# Nanobody substitutions against a Chromobacterium DUF6979 family protein

Target, a DUF6979 family protein from Chromobacterium: MQQSRLEAIELYKTGTPLPEAWHLAAIKIFSQKQQASIEKGCPKSAFLGLASAGKIKGIPKGNYTKSEDNKNYALTALEIITNNPLLASDAKLLWKLVMNGVEKSHNQQMDVVITLWNAKKFSHQ

Starting nanobody (VHH): QVQLVESGGGLVQPGGSLRLSCAASGFTFPINYMAWFRQAPGKEREGVSWLRIVTGSTTYVDSVKDRFTISRHNANNTVYLQMNMLKPEDTAIYYCAARNKVTFSREPEDYKYWGQGTQVTVSS

Structure prediction before any mutation:
């Protein structure tokens, strides 16, 4: 499964800046254990939102997702941990700070941001 | 259901002070920026001050820098504008506005949510 995913991504990577580019980046950045989580709707949109804003090393700025909400949550989280890196150890607290009093369920968007941060995958790191 | 409500306007003599408040309610999403704009009679609405909610970072137009201070209470979405050393040129309707995108903008067109405004009159 992992090998055939890598092969399919390699086929899509050859010469095209399509939305599938996130698959290639996700495989490079996330462990095998994490990849199922990143393919869910909310964490996928958070990742694609960060990529769309040009925040991820090796991925050009673009329009990889239509989800404004998860893009905004991920970018806000990145701003918070840039100002206070100690928050990159607590996804639940980071989500609470991003929500700033709004009641909404966390669906692994902060886990994406924290994983990328700890792996030093953001362009400004 | 989303509301921004300004208060604290009034009549003040030149050199005086006023503190404006903006209470935000009814939001089901995080507010990313809150800002003060103003509009004098016969003029276009212009920016005054901007606040990045999550970081507390502030921006001011040059004409009010060092006289006005934007701030907020950490526990809620109430934003303040402390206006010191007021001049007749500061006379305007002051509007609170909110932006739900994370990108900064000074432009009134990029603010989706607006209060009704509060009058500030500086009488010489």
């Amino acid at each position: 499964m992992q090998q055939s995913r890598l092969e399919a991504i390699e086929l899509y990577k050859t010469g095209t800046p399509l939305p599938e580019a996130w698959h290639l980046a996700a495989i490079k950045i996330f462990s095998q254990k994490q990849q199922a989580s990143i393919e869910k709707g909310c964490p996928k949109s958070a990742f694609l939102g960060l990529a769309s804003a040009g925040k991820i090393k090796g991925i050009p700025k673009g329009n990889y997702t239509k989800s404004e909400d998860n893009k905004n949550y991920a970018l806000t989280a990145l701003e918070i941990i840039t100002n206070n890196p100690l928050l990159a150890s607590d996804a639940k607290l980071l989500w609470k700070l991003v929500m700033n009093g709004v009641e909404k369920s966390h669906n692994q968007q902060m886990d994406v941001v924290i994983t990328l941060w700890n792996a030093k995958k953001f362009s400004h790191q | 259901q989303v509301q921004l409500v300004e208060s604290g306007g009034g009549l003040v003599q030149p050199g005086g002070s006023l503190r404006l408040s903006c209470a935000a309610s009814g939001f089901t999403f995080p507010i990313n920026y809150m800002a003060w704009f103003r509009q004098a009679p016969g003029k276009e609405r212009e920016g005054v001050s901007w606040l990045r909610i999550v970081t507390g970072s502030t921006t001011y137009v040059d004409s009010v820098k060092d006289r006005f201070t934007i701030s907020r209470h950490n526990a809620n979405n109430t934003v303040y504008l402390q206006m010191n050393m007021l001049k007749p040129e500061d006379t305007a309707i002051y509007y609170c506005a909110a932006r739900n995108k994370v990108t900064f903008s000074r432009e009134p067109e990029d603010y989706k949510y607006w209060g009704q405004g509060t009058q500030v009159t500086v009488s010489s």

The site comprised the target's helical residues E68, D69, N72, Y73, L75, T76, E79, I80, V98 and M99, and its loop residues N100, V102 and K104. In the starting binder, P30 of CDR1 rested on target Y73 and M99. In CDR2, R52 formed a salt bridge with target E79, T55 lay against that same glutamate, and V54 covered target T76 and I80. In CDR3, N100 made a backbone hydrogen bond to target N72, while V102 sat against target N72 and L75. Framework N77 hydrogen-bonded to target N100.

Numbering is sequential along each chain and follows no antibody scheme. Both chains began with an N100 and a V102, so target residues are labelled as such throughout. All structures and outcomes here were computed, and none was measured.

## Step 1: T28->H + F29->Y + R52->Y

Predicted affinity fell sharply relative to the starting design, which served as the first template. T28 and F29 in CDR1 had only grazed target V102, whereas R52 had paired with target E79. The variant could not be placed reliably on the target. Loss of the salt bridge was a plausible cause, but the three substitutions were not separated.

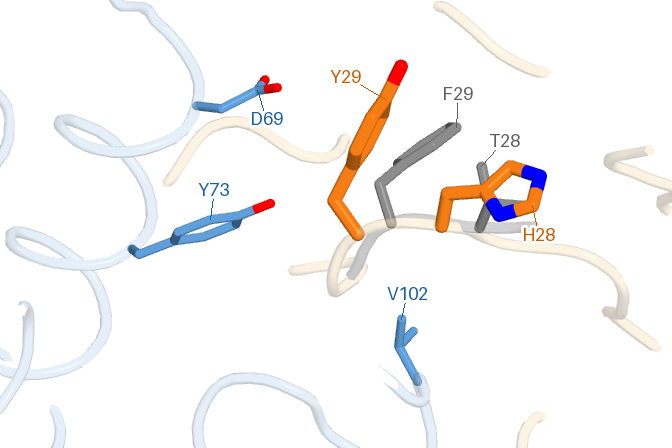
F29->Y and T28->H near target D69, Y73 and V102, with old side chains gray, new ones orange and target residues blue. Only one of the repeated predictions is pictured each time, with dashes for its possible hydrogen bonds; some don't hold up in repeat predictions, and the text doesn't count them.

## Step 2: P30->E + N100->S + K101->R

This set was predicted to impair binding severely. P30 had nestled against target Y73 and M99, N100 had bonded through the backbone to target N72, and K101 had just reached that asparagine. No dependable complex emerged. A charged glutamate may have been a poor replacement for a proline ring on an aromatic and methionine surface.

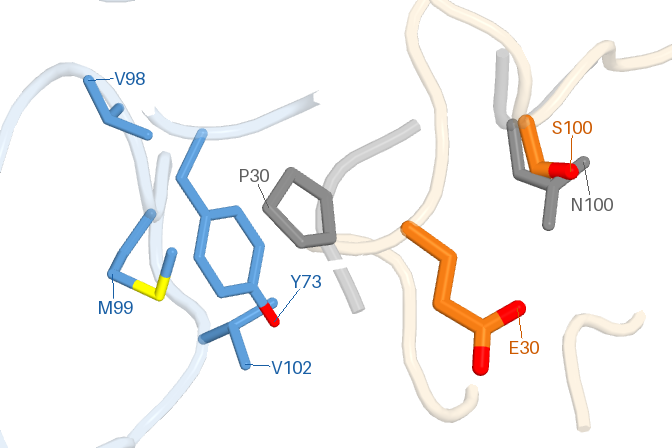
P30->E and N100->S, overlaid on the template's pose, with target Y73, V98, M99 and V102.

## Step 3: I53->L + T55->V + V102->P

Computed binding stayed about level, and the template was retained. In CDR2, L53 lost the faint contact of I53 with target N100, while V55 kept target E79 and added target N83. P102 covered target N72 and L75 as valine had, and R52 gained packing against target E79. The broadly similar contacts fitted the unchanged outcome.

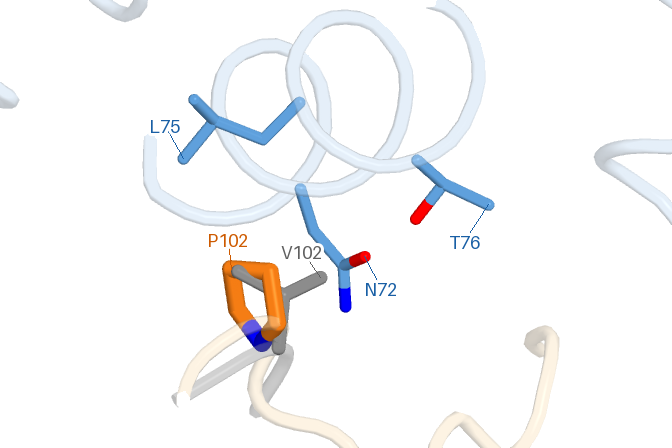
V102->P beside target N72, L75 and T76.

## Step 4: N32->Q

This substitution was expected to enhance affinity, and the variant became the template. N32 in CDR1 had scarcely reached target T76, but Q32 formed a hydrogen bond with it. Glutamine carries the same amide on a chain one methylene longer, which probably supplied the necessary reach.

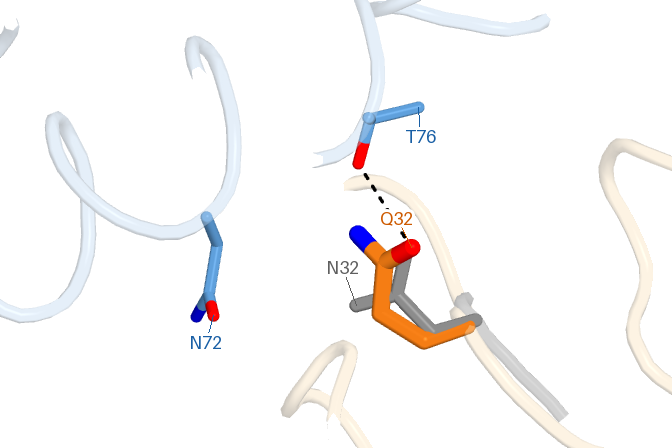
N32->Q beside target N72 and T76.

## Step 5: R52->H + T55->N

The modelled interface deteriorated greatly. Both original residues had engaged target E79, R52 by charge and T55 by packing, and the variant had no trustworthy placement. Histidine is shorter than arginine and mostly neutral, so it was unlikely to preserve the salt bridge.

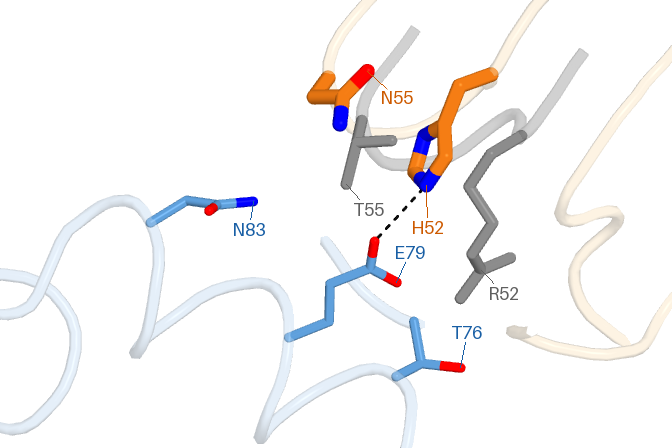
R52->H and T55->N with target T76, E79 and N83.

## Step 6: F29->S + N100->F + K101->E

Predicted affinity rose, and all three substitutions entered the template. Where F29 had brushed target V102, the smaller S29 lightly touched target D69, Y73, V102 and K104. Its neighbours F27 and P30 gained packing against target V102, suggesting that CDR1 had settled closer.

F100 kept the hydrogen bond to target N72, as backbone bonds can do when a side chain changes. K101 had skimmed target E68 and N72, and E101 now placed a negative charge near target E68, normally a liability. The gain therefore belonged to the set, and not necessarily to each member.

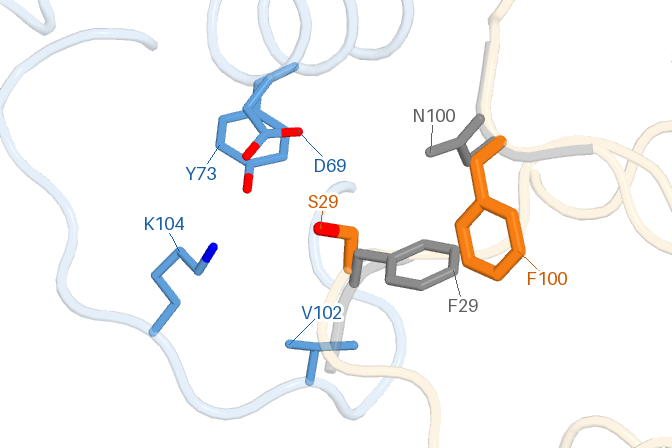
F29->S and N100->F with target D69, Y73, V102 and K104.

## Step 7: R52->S

Computed binding went down steeply. R52 had both lain against target E79 and paired with its charge, and with serine no convincing complex was found. This single substitution isolated the importance of position 52, where serine presumably lacked both the length and the charge to hold the glutamate.

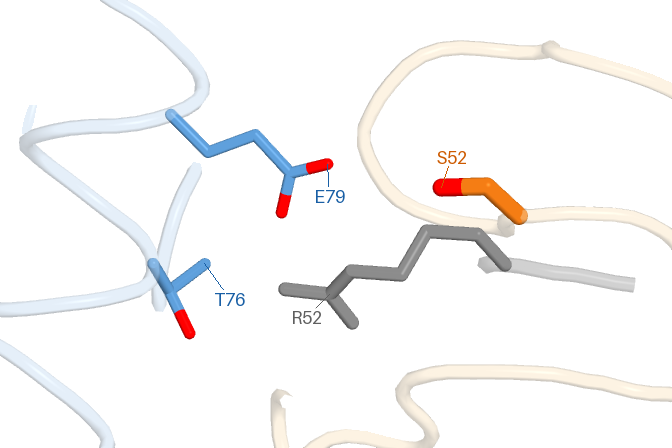
R52->S beside target T76 and E79.

## Step 8: T55->D

Aspartate here was expected to reduce affinity substantially. T55 had leaned on target E79, whereas D55 made no lasting contact, and V54 came away from target T76. New hydrogen bonds from S29 to target D69 and Y73 did not compensate. Repulsion between D55 and target E79 may have displaced CDR2.

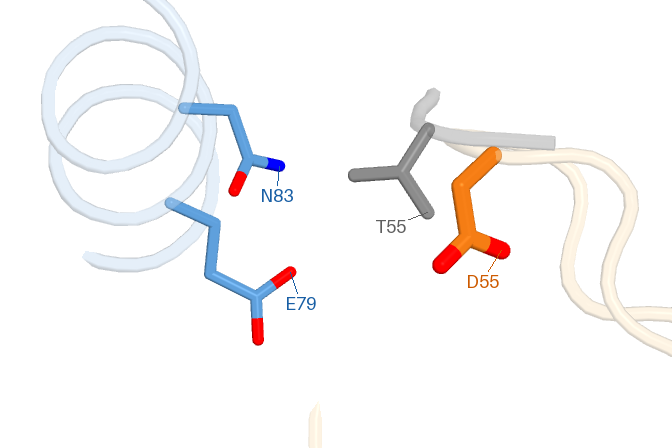
T55->D beside target E79 and N83.

## Step 9: S29->R + V102->D

Predicted affinity dropped far below the template's. S29 had made only light contacts, while binder V102 had packed against target N72 and L75 and made a backbone hydrogen bond to the former. The variant's position was unresolved. Aspartate may have suited the leucine contact poorly, or arginine may have crowded CDR1.

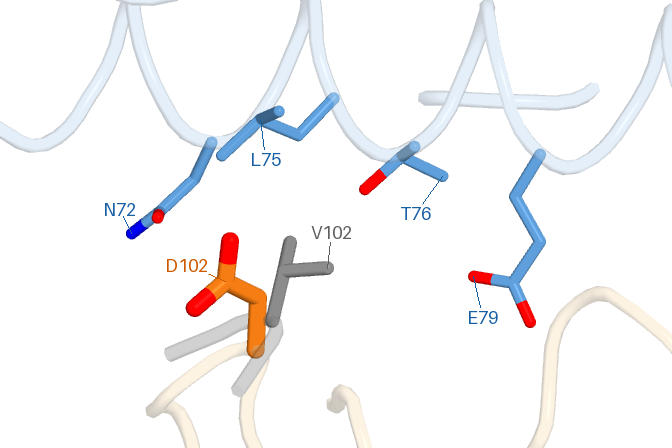
Binder V102->D with target N72, L75, T76 and E79.

## Step 10: I53->T + T55->D

The pair was predicted to impair binding. T53 grazed target N100 as isoleucine had, and D55 again lacked a stable partner. V54 lost both target T76 and I80, although S29 gained a hydrogen bond and packing with target Y73. The penalty was milder than for T55->D alone, a difference the contacts did not explain.

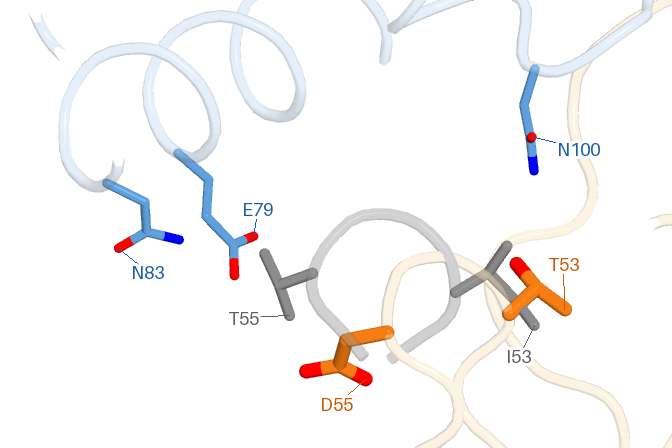
T55->D and I53->T with target E79, N83 and N100.

## Step 11: S29->W + P30->L + V102->T

These substitutions made the modelled interface deteriorate markedly. P30 had fitted against target Y73, M99 and V102, next to the lightly engaged S29, and binder V102 had met target N72 and L75. No reliable arrangement remained. Extra bulk in CDR1 was one possible cause, and a more polar side chain beside target L75 was another.

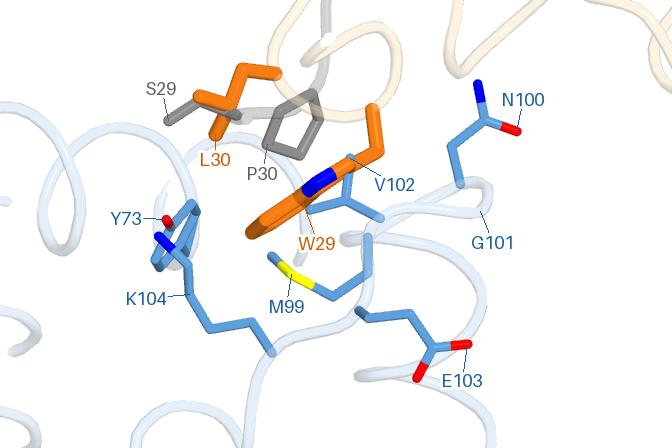
S29->W and P30->L, overlaid on the template's pose, with target Y73 and M99 through K104.

## Step 12: R52->Y + I53->M + V54->F

Predicted affinity was essentially unchanged, so these substitutions were not carried forward. Y52 replaced the salt bridge to target E79 with a hydrogen bond and kept the packing. M53 turned a marginal contact with target N100 into a backbone hydrogen bond. F54 kept target T76 but exchanged target I80 for target V98 and N100.

Elsewhere, T28 gained a backbone hydrogen bond to target K104, and S29 bonded to target D69 and Y73. T55 lost its packing with target E79, and binder V102 its backbone bond to target N72. Gains and losses apparently cancelled.

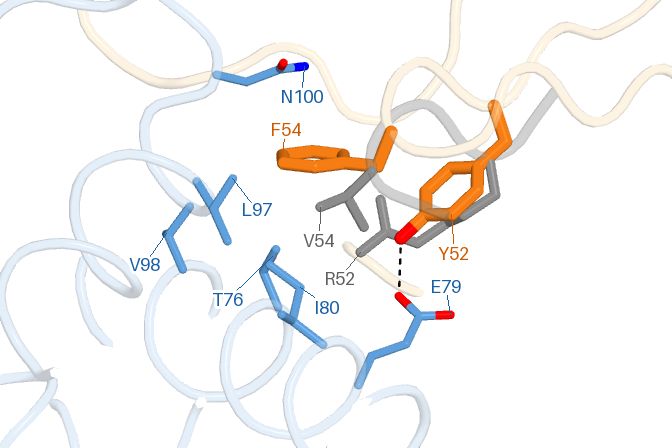
V54->F and R52->Y with target T76, E79, I80, L97, V98 and N100.

## Step 13: I53->L + V102->Q

Computed binding went up, making this variant the template. L53, like I53, only skimmed target N100. Q102 preserved valine's backbone bond to target N72 and its packing with target N72 and L75, then added packing with target T76 and a hydrogen bond to target E79. Glutamine's methylenes can cover a surface while its amide reaches a carboxylate. That made Q102 the likelier contributor, though it was not tested alone.

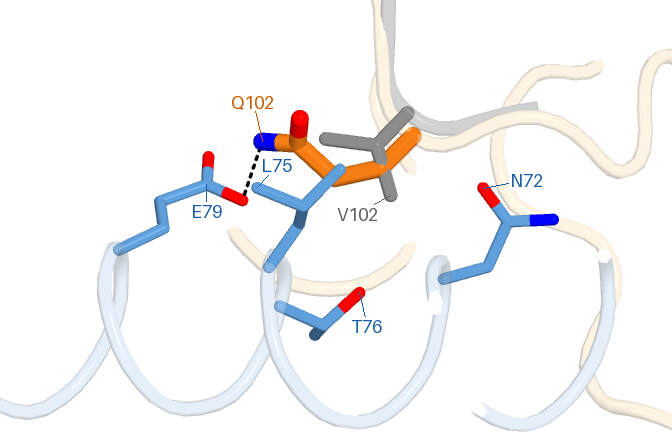
Binder V102->Q with target N72, L75, T76 and E79.

## Step 14: R52->Y

On its own, tyrosine was expected to reduce affinity greatly. Y52 hydrogen-bonded to target E79 and lay against it, but the salt bridge was gone. A neutral contact seemed insufficient to replace the charge pair here. The tolerance of tyrosine in step 12 may have depended on M53 and F54, or on the earlier template.

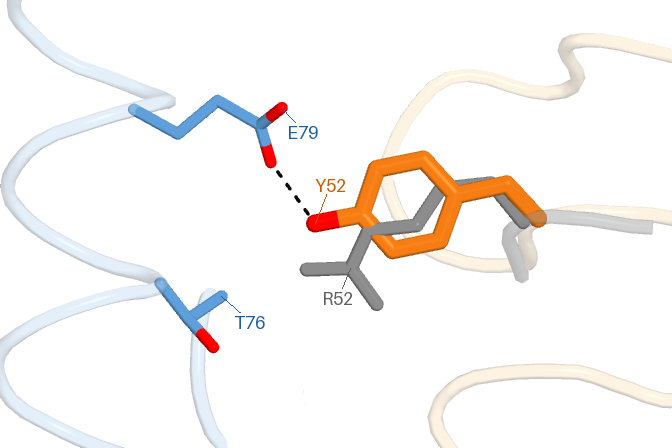
R52->Y beside target T76 and E79.

## Step 15: P30->Q

A large fall in predicted affinity followed. Proline had contacted target Y73, M99 and V102, and the glutamine variant could not be positioned with confidence. This single substitution suggested that the patch favored a compact nonpolar ring, that CDR1 relied on proline's rigidity, or both.

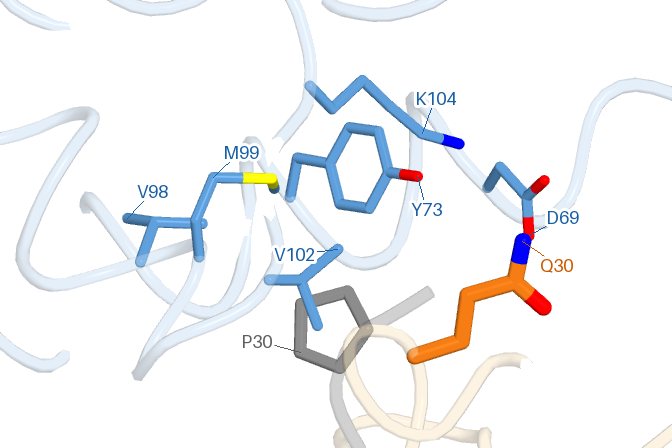
P30->Q, overlaid on the template's pose, with target D69, Y73, V98, M99, V102 and K104.

## Step 16: T28->G + R52->V + F100->Y

This combination was predicted to impair binding heavily. T28 had brushed target V102 and K104, F100 had made its backbone bond to target N72, and R52 had held target E79. The variant gave no credible complex. Valine's inability to form the salt bridge was the leading explanation, given steps 7 and 14.

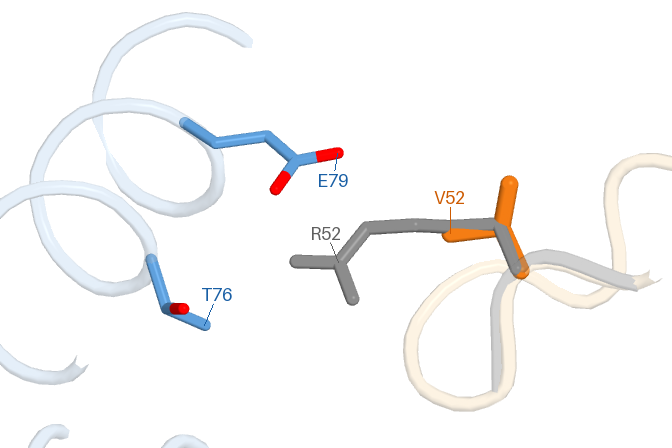
R52->V, overlaid on the template's pose, with target T76 and E79.

## Step 17: T55->E + E101->Q + Q102->K

Computed binding went down by a wide margin. In the template, T55 had lightly touched target E79, E101 had sat near target E68, and Q102 had engaged target N72, L75, T76 and E79. No clear binding geometry remained. Any relief from neutralizing E101 may have been outweighed by another acid at position 55 or by the loss of the Q102 amide.

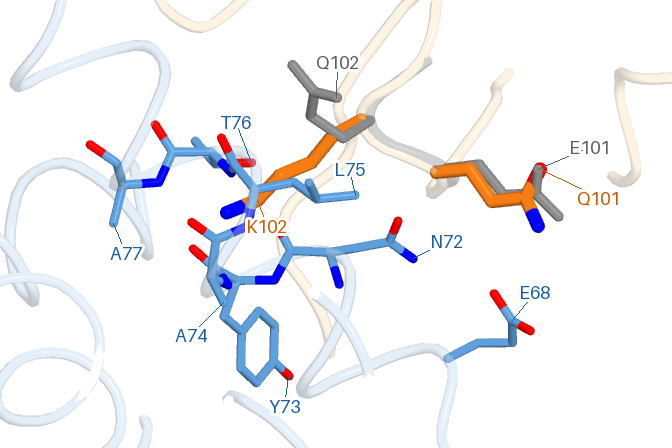
Q102->K and E101->Q with target E68 and N72 through A77.

## The final design

The best design came from step 13 and carried F29->S + N32->Q + I53->L + N100->F + K101->E + V102->Q. Its predicted binding was far better than that of the starting nanobody, and its interface was modelled with confidence.

Final sequence: QVQLVESGGGLVQPGGSLRLSCAASGFTSPIQYMAWFRQAPGKEREGVSWLRLVTGSTTYVDSVKDRFTISRHNANNTVYLQMNMLKPEDTAIYYCAARFEQTFSREPEDYKYWGQGTQVTVSS

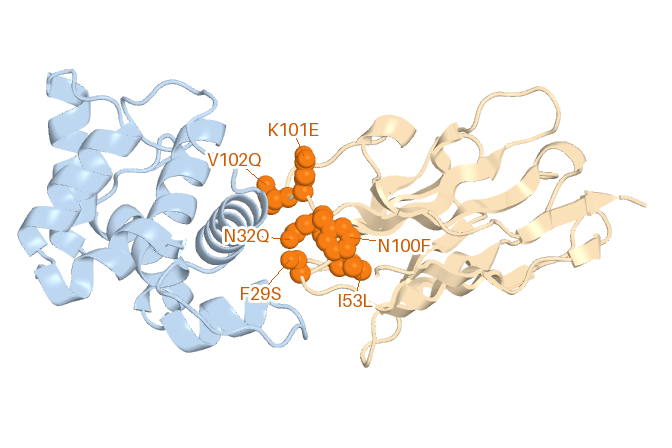
The whole final complex, with the target pale blue, the binder pale orange and side chains that differ from the start as orange spheres.

## What this target wants from a binder

The predictions favored a binder that engaged target E79 twice, through a salt bridge from R52 and a hydrogen bond from Q102. They also favored glutamine at position 32, long enough to bond to target T76. Nonpolar packing came from P30 on target Y73, M99 and V102, from F27 on target V102, and from V54 on target T76 and I80. In the final model, a small serine at position 29 bonded to target Y73, and positions 100 and 102 made backbone bonds to target N72.

The predictions disfavored replacing P30, placing an acid at position 55 beside target E79, and removing R52, whose loss was tolerated only alongside other CDR2 substitutions. Variants with a charge at position 102 also fared poorly, though each carried other changes. E101 near target E68 arrived within a favorable set and should not be read as a preference for like charges.